The target is a tautomerase cis-CaaD-like domain-containing protein from the leotiomyceta fungi, and the sequence used here may be just one domain of it. The binding site is mostly helical, with a few loop residues. All the structures and outcomes below come from computation, and none has been measured in an experiment.

Target sequence: MPLWRIFSHPQTFTLDQRRTLAQKVTDLYMSRGLPAFYVNVIFIDVDEKATFVGGEPKSNFVRIVVEQIARTMASPDTEEGQKRRRAWMDMINDTLKTSIIDRNELDWELHIYETPRDLWRVQGMDPPTSFSDAEKEWTEKNKPVPYL

Starting antibody Fv: VH: DVQLQESGPSLVKPSQTLSLTCSVTGDSISNHYWSWIRKFPGNRLEYMGFVRFAGTAYYNPSLKSRISITRDTSKNQYYLDLNSVTTEDTATYYCANDAGEYWGQGTLVTVSA VL: DIVLTQSPATLSVTPGNSVSLSCRASQSVDYMLHWYQQKSHESPRLLIKYAKWRISGIPSRFSGSGSGTDFTLSINSVETEDFGMYFCQQDDGLPYTFGGGTKLEIK

Co-folded model of the target and the binder:
Amino acid sequence: MPLWRIFSHPQTFTLDQRRTLAQKVTDLYMSRGLPAFYVNVIFIDVDEKATFVGGEPKSNFVRIVVEQIARTMASPDTEEGQKRRRAWMDMINDTLKTSIIDRNELDWELHIYETPRDLWRVQGMDPPTSFSDAEKEWTEKNKPVPYL
Amino acid sequence: DVQLQESGPSLVKPSQTLSLTCSVTGDSISNHYWSWIRKFPGNRLEYMGFVRFAGTAYYNPSLKSRISITRDTSKNQYYLDLNSVTTEDTATYYCANDAGEYWGQGTLVTVSA
Amino acid sequence: DIVLTQSPATLSVTPGNSVSLSCRASQSVDYMLHWYQQKSHESPRLLIKYAKWRISGIPSRFSGSGSGTDFTLSINSVETEDFGMYFCQQDDGLPYTFGGGTKLEIK
């Protein structure tokens, strides 16, 4: 976790484009210290019969829902926290630049929400706390391993 | 193993453009962020900027009007251009990956008349 | 910019003794604080990532601690090859910044 659900028309992304975007998203979170395998990117094909924007069918709309657990976003209630939240959204925009933003034929929208850490299991285990020794091992092995 | 090597001139005159190349072996530069960092006389380090997956770059605001970081994926190289240099740009220039795991040997660039 | 202040500027130590190097950030950088060693005429060497994660191949006498604004690099039983410059670096906020360094020298 993070979980990225990318809703798009079946023709919007080729397999190579999906692989490229998924790797860029993975590398974004790895740059912040997360194990690579925490990053899940799922493409969900939705054609214009099932996609409506402003009440109109759309074939060119990309909708991205991001759910984050492993790291807590900075507080929205302080100036410093707001600055860090904007910087994160800017890093996300940079990650999407070539796959979505530079494609002028696409409309898109993304939002992030956070969910409680205590309601999260990986292979039946409670994932280790951020930057703990156990999380270091999960990062190095790129898989969940038992820990005390 | 990943290896980085800086190349370029060791002497540049004031007002000219400093141009450096980082050659990367052992990995593709299109898969990572790659940085330029410089060390001034007196041991002060400055993070100059980096190039991203798409070839777009981030620049330290102190350098934004003068700096360009670009890449050539076919040569597995990335580049630093620093315009309008002064003697205050005299430093050892390093290329590195963004995680700081791999560094070039560094190249001393002196700016003098 | 996030300012990283390292203290002391110079540490003189006899080999075999232990030392602690301080890095203080002007605002919280969470765990996004990393430690480098640089010897004369060499490139920086990453020692510790994320405040306390020792890099593979780094001797166990090096350890890091802290989070937020106050960080410490500890070297137990300093060896002769440990003398040189030590820098902290943050990558929590852009632009990324380095501390001014601590010189570790023989007493």

Binder residues carry HC for the heavy chain or LC for the light chain, and all others belong to the target. Numbering runs sequentially along each chain. At the start, HC CDR-H2 lies against K24, D27, D94, K97 and T98, while the LC loops meet R32, G33, E80, R84, F131, E135 and K136. Each trial is made on the working design, the best so far, and compared with it.

## Trial 1: HC Y33N, LC R54S

HC Y33 only grazes D94, and LC R54 hydrogen-bonds to K136 through its backbone. With both substituted, the variant is predicted to bind more tightly and becomes the working design.

HC N33 makes no steady contact, while LC S54 keeps the backbone bond and adds a side-chain hydrogen bond to K136. Removing a positive charge beside a lysine plausibly helps, though the pair is not tested separately.

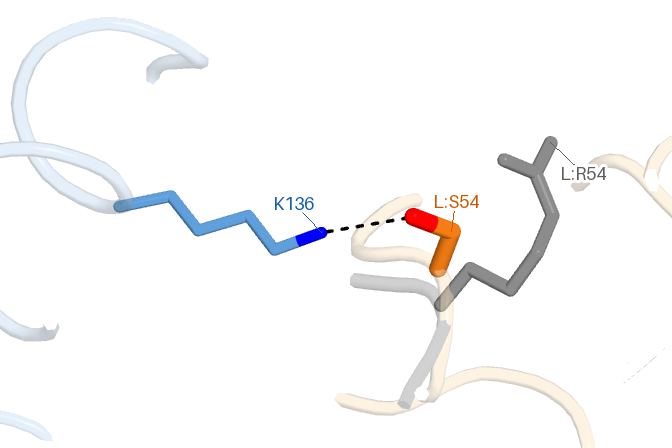
LC R54S beside K136, with the old side chain gray, the new one orange and target residues blue. These views use one predicted model apiece and draw its polar contacts as dashes; some don't hold up in repeat predictions, and the text doesn't count them.

## Trial 2: HC R52V, LC K52M

HC R52 packs against M91 and D94, forms a salt bridge with D94 and hydrogen-bonds to T95. LC K52 brushes F131 and S132. Predicted binding is much weaker, so the working design stands.

HC V52 retains only the packing on D94, and LC M52 remains marginal. Valine is probably too short to cover the surface that arginine reaches.

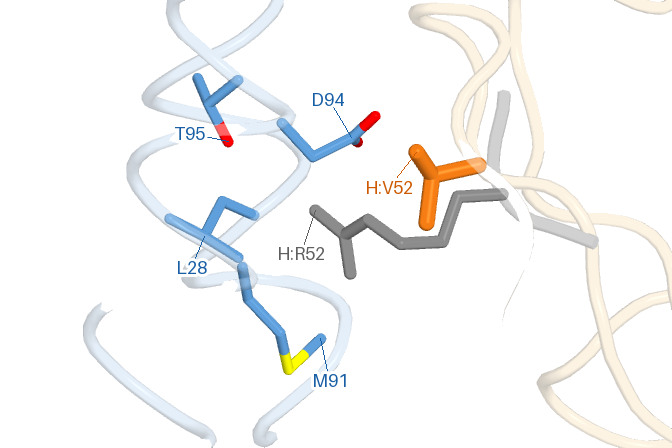
HC R52V with target L28, M91, D94 and T95.

## Trial 3: HC F53I, LC Y50G

HC F53 rests on K24. LC Y50 packs against G33 and F131 and hydrogen-bonds to the G33 backbone. This variant is predicted to bind far more weakly and is dropped.

No reliable pose emerges, so new contacts cannot be read. Glycine removes both a ring and a hydroxyl from between two target loops, a likely cost, but the isoleucine may contribute too.

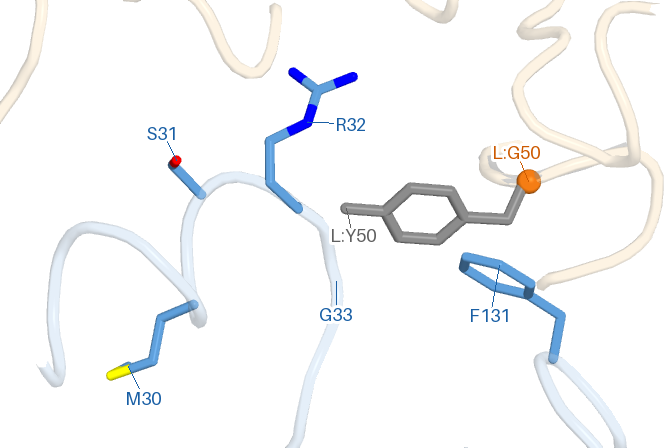
LC Y50G laid onto the earlier design's pose, with target M30, S31, R32, G33 and F131.

## Trial 4: HC F50L, LC Y31F

HC F50 lightly touches M91, and LC Y31 packs against F131. The pair is predicted to bind more weakly and is not kept.

LC F31 still meets F131, but HC L50 has no steady contact, and the backbone hydrogen bond from LC L94 to K83 disappears. The smaller leucine may leave the surface near M91 less well filled.

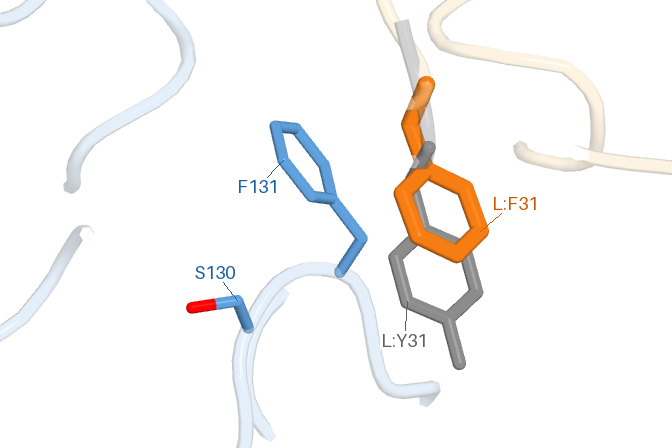
LC Y31F beside target S130 and F131.

## Trial 5: HC N33F, LC M32Y

HC N33 has no steady partner, while LC M32 lies against R32 and F131. Tighter binding is predicted, and both substitutions enter the working design.

HC F33 now packs on M91, whose flexible, nonpolar side chain suits an aromatic ring. LC Y32 keeps both packing partners and adds a hydrogen bond to the R32 backbone. Either ring could account for the gain. Nearby, HC F53 leaves K24 and gains a backbone bond to D94, and HC A54 and HC T56 meet K97. HC R52 loses its salt bridge to D94, which suggests that this charge pair is dispensable.

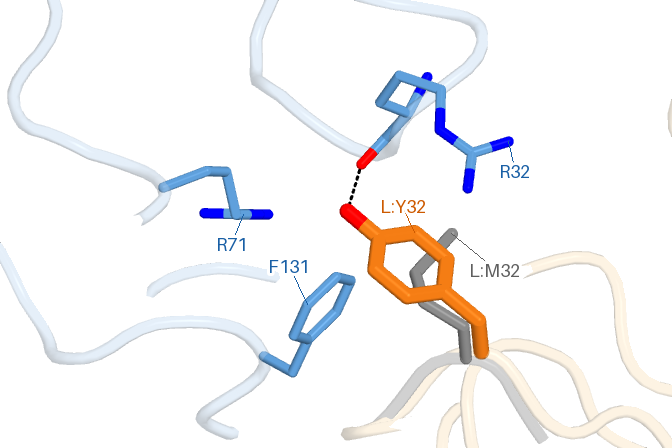
LC M32Y with target R32, R71 and F131.

## Trial 6: LC S54T, LC Y96T

LC S54 hydrogen-bonds to K136, and LC Y96 just reaches R32. The variant is expected to bind more weakly, leaving the working design unchanged.

LC T54 bonds to K136 through its backbone rather than its side chain, and LC T96 has no steady contact. Threonine's extra methyl may misalign the hydroxyl, or the lost ring may have supported neighboring loops.

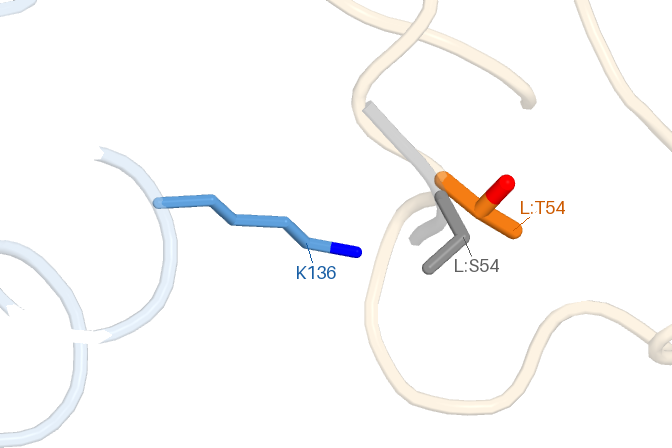
LC S54T beside target K136.

## Trial 7: LC D30N, LC Y32Q

LC D30 makes no steady contact. LC Y32 packs against R32 and F131 and bonds to the R32 backbone. Predicted binding weakens sharply, and the pair is discarded.

LC N30 is likewise unengaged, and LC Q32 only skims the tyrosine's partners. The salt bridge from LC D91 to R32 and the HC F53 bond to D94 also go. Glutamine can form hydrogen bonds, but it lacks the broad face that seems to be needed here.

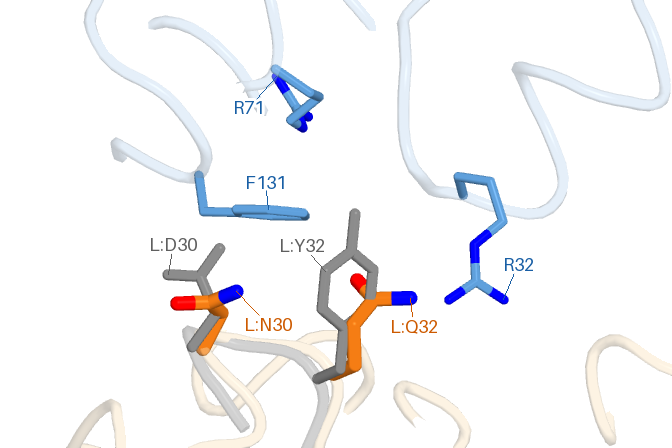
LC Y32Q and LC D30N with target R32, R71 and F131.

## Trial 8: LC S28D, LC Y31V

LC S28 makes a backbone hydrogen bond to R84, and LC Y31 sits against F131. These substitutions are predicted to weaken binding and are left behind.

Both contacts survive, but LC D28 forms no salt bridge with R84, and LC L94 loses its bond to K83. The local contacts offer no clear explanation.

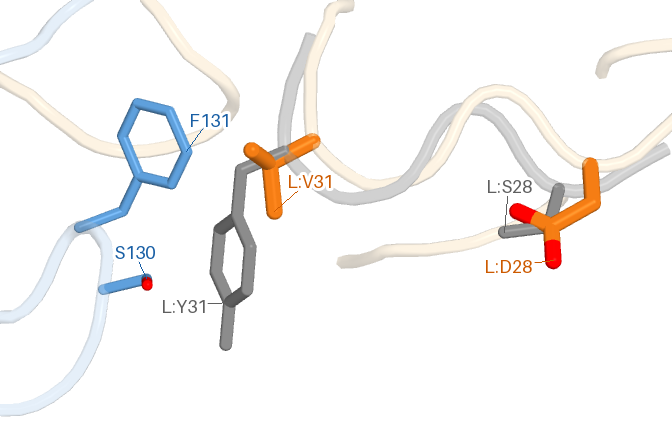
LC S28D and LC Y31V, with target S130 and F131.

## Trial 9: HC R52I, LC Y31W

HC R52 now packs only on D94, and LC Y31 on F131. The prediction is for weaker binding, so neither substitution is retained.

The new residues keep those partners, yet HC F53 loses its bond to D94, HC T56 leaves K97 and LC W53 leaves E135. A branched isoleucine or a bulky tryptophan may nudge the surrounding loops out of position.

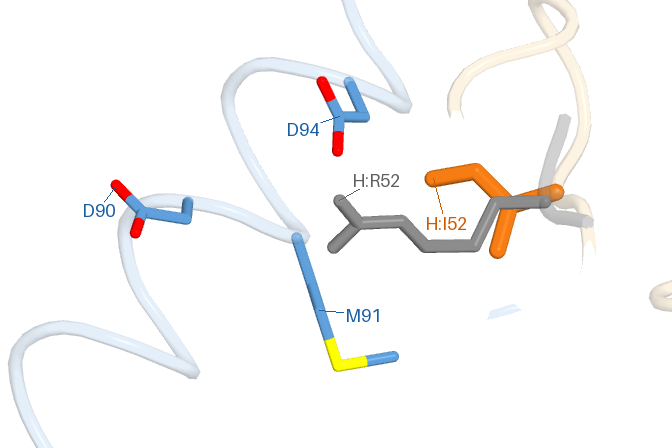
HC R52I with target D90, M91 and D94.

## Trial 10: HC T56S, HC D98Y

HC T56 hydrogen-bonds to D94 and packs against D94 and K97. HC D98, in CDR-H3, barely reaches S31. This variant is predicted to bind more tightly and takes over as the working design.

HC S56 gives up K97 but bonds to D94 through both backbone and side chain. HC Y98 hydrogen-bonds to R32 and packs on M91, linking the two helices. HC F50 also settles on M91, and LC W53 gains a bond to the S132 backbone. The serine's closer fit and the tyrosine's reach may both contribute.

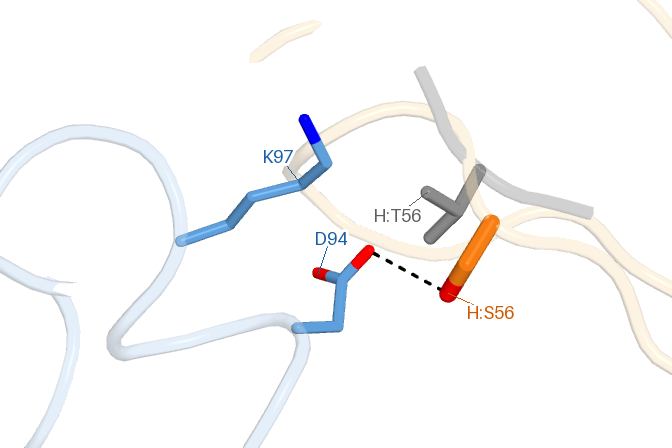
HC T56S with target D94 and K97.

## Trial 11: HC S30T, LC Y31A

HC S30 has a backbone hydrogen bond to K24, and LC Y31 packs on F131. Predicted binding is about the same, and the working design stays.

HC T30 loses the K24 contact, LC A31 still touches F131, and LC K52 gains packing on S132. Unless the effects cancel, neither the K24 bond nor the ring at LC 31 matters much.

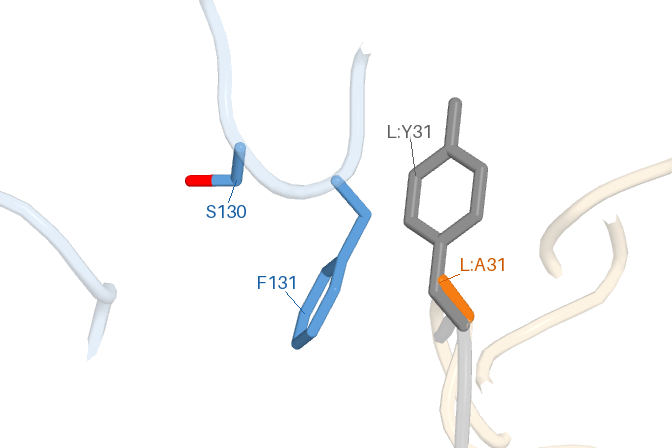
LC Y31A beside target S130 and F131.

## Trial 12: HC R52L, LC G93A

HC R52 lies against M91 and D94, while LC G93 grazes E80 and R84. The variant is predicted to bind about as tightly and is not adopted.

HC L52 keeps both partners, and LC A93 stays peripheral. Elsewhere, contacts are traded: HC F50 and HC Y98 leave M91, for example, while HC F33 and HC Y98 meet S31. Leucine's adequacy suggests that packing matters more than charge at HC 52.

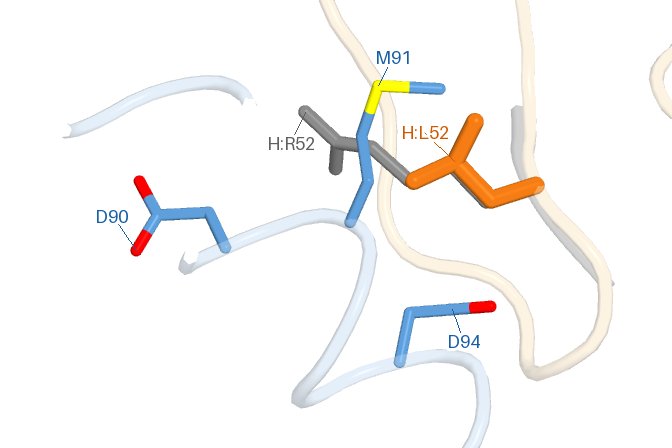
HC R52L with target D90, M91 and D94.

## Trial 13: HC F53K, HC S56R

HC F53 packs on D27 and L28 and makes a backbone bond to D94. HC S56 packs on D94 and bonds to it as well. Much weaker binding is predicted, and the variant is set aside.

The pose shifts. HC K53 has no steady contact, HC R56 only brushes L148, and HC F33, HC F50 and HC R52 all leave M91. Positive charges might seem suited to D27 and D94, but these long side chains probably cannot reproduce the close fit.

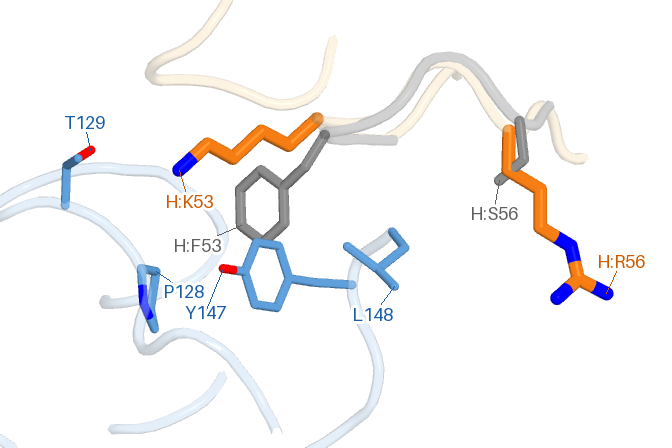
HC F53K and HC S56R, with the old binder laid onto the new pose, near target P128, T129, Y147 and L148.

## Trial 14: HC F50D, LC D91E

HC F50 packs on M91, and LC D91 holds R32 with a backbone hydrogen bond and a salt bridge. The pair is predicted to bind far more weakly and is rejected.

HC D50 makes no steady contact, and LC E91 keeps only the backbone bond. LC D92 takes up a salt bridge to R32, but CDR-H2 loses contacts with L28, M91 and D94. A carboxylate likely suits the nonpolar M91 patch poorly, and glutamate may be too long for the original bridge.

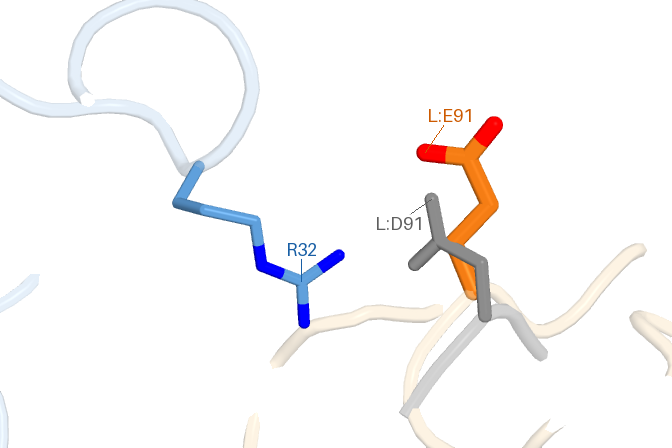
LC D91E beside target R32.

## Trial 15: HC F53Y, LC Y31Q

HC F53 contacts D27, L28 and D94, and LC Y31 contacts F131. Binding is predicted to be weaker, so the working design is retained.

HC Y53 adds a hydrogen bond to the D27 backbone but loses L28, and HC S56 stops packing on D94. LC Q31 still meets F131. The hydroxyl may draw the ring away from its nonpolar partner, so a new hydrogen bond need not be a net gain.

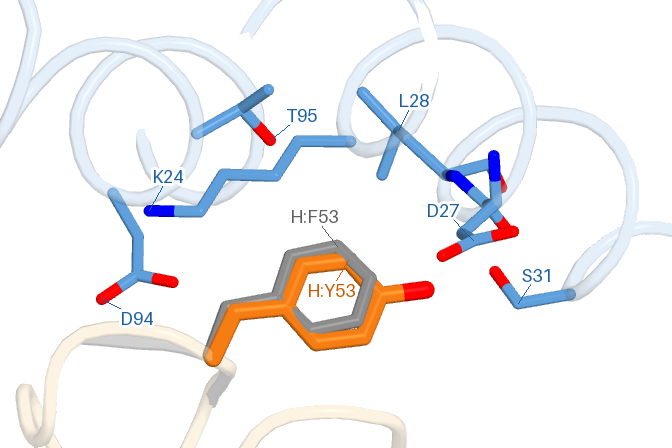
HC F53Y with target K24, D27, L28, S31, D94 and T95.

## Trial 16: HC A54V, HC Y98F

HC A54 packs against D94 and K97 and bonds to D94 through its backbone. HC Y98 bonds to R32 and packs on M91. The variant is predicted to bind much more weakly and goes no further.

HC V54 lies against K97 and T98, away from D94. HC F98, lacking the hydroxyl, loses R32 and M91 and rests on S31. HC F50 and HC R52 also leave M91, and HC S56 loses its backbone bond to D94. Crowding by valine and the missing hydroxyl are both plausible causes.

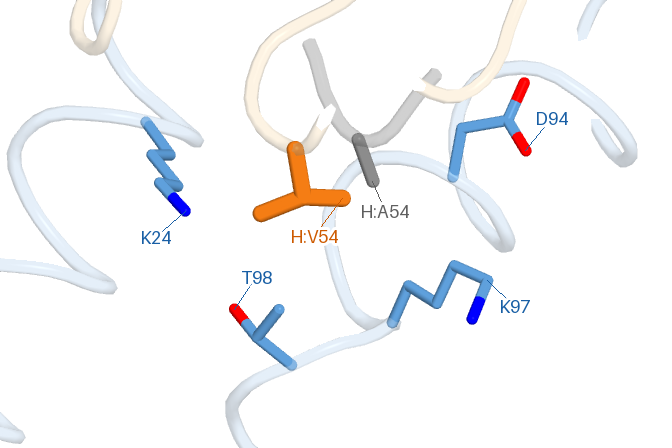
HC A54V with target K24, D94, K97 and T98.

## Trial 17: HC R52N, LC Y32M

HC R52 packs on M91 and D94, and LC Y32 on R32 and F131. Predicted binding is far weaker, and the working design remains.

HC N52 hydrogen-bonds to D94 but loses M91, while LC M32 keeps only F131. HC Y58 also bonds to D94, yet HC F53, HC A54 and HC S56 all lose their backbone bonds to it. The new side-chain bonds apparently cannot make up for the lost network and packing.

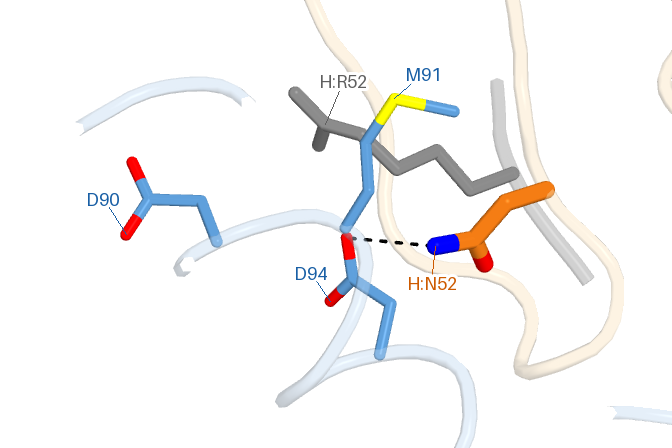
HC R52N with target D90, M91 and D94.

## What this target wants

The best design comes from trial 10 and carries HC Y33F, HC T56S, HC D98Y, LC M32Y and LC R54S. It is predicted to bind far more tightly than the start, with a confidently modelled interface.

Final design: VH: DVQLQESGPSLVKPSQTLSLTCSVTGDSISNHFWSWIRKFPGNRLEYMGFVRFAGSAYYNPSLKSRISITRDTSKNQYYLDLNSVTTEDTATYYCANYAGEYWGQGTLVTVSA VL: DIVLTQSPATLSVTPGNSVSLSCRASQSVDYYLHWYQQKSHESPRLLIKYAKWSISGIPSRFSGSGSGTDFTLSINSVETEDFGMYFCQQDDGLPYTFGGGTKLEIK

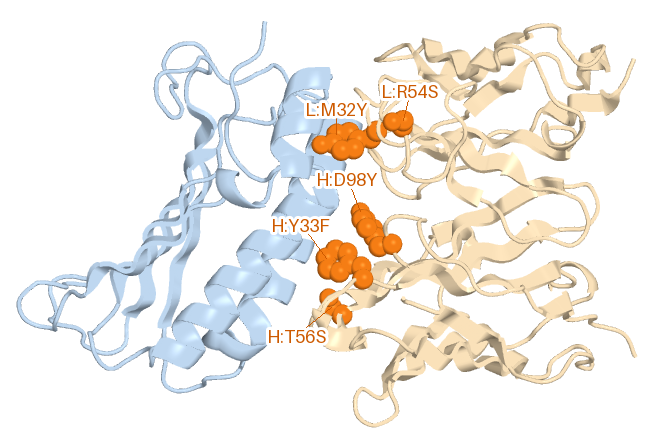
The final complex, with the target pale blue, the binder pale orange and side chains that differ from the start as orange spheres.

Because the substitutions come in pairs, preferences at single positions are inferences. On the HC side, the predictions favor aromatic rings around M91, from HC F33, HC F50 and HC Y98, whose hydroxyl also reaches R32. HC 52 appears to need a side chain that covers M91 and D94, as arginine or leucine does. Phenylalanine at HC 53 covers D27 and L28, and the small HC A54 and HC S56 let CDR-H2 offer its backbone to D94.

On the LC side, they favor tyrosines at LC 32 and LC 50 against R32 and F131, with LC W53 covering F131, E135 and K136. Aspartates at LC 91 and LC 92 pair with R32 and R84, and serine suits LC 54 beside K136. LC 31 seems to need no ring, although no variant there improves predicted binding.

The predictions argue against removing the central rings, placing a carboxylate beside M91, putting bulky or long charged side chains at HC 53, HC 54 or HC 56, and trading close packing for an extra hydrogen bond.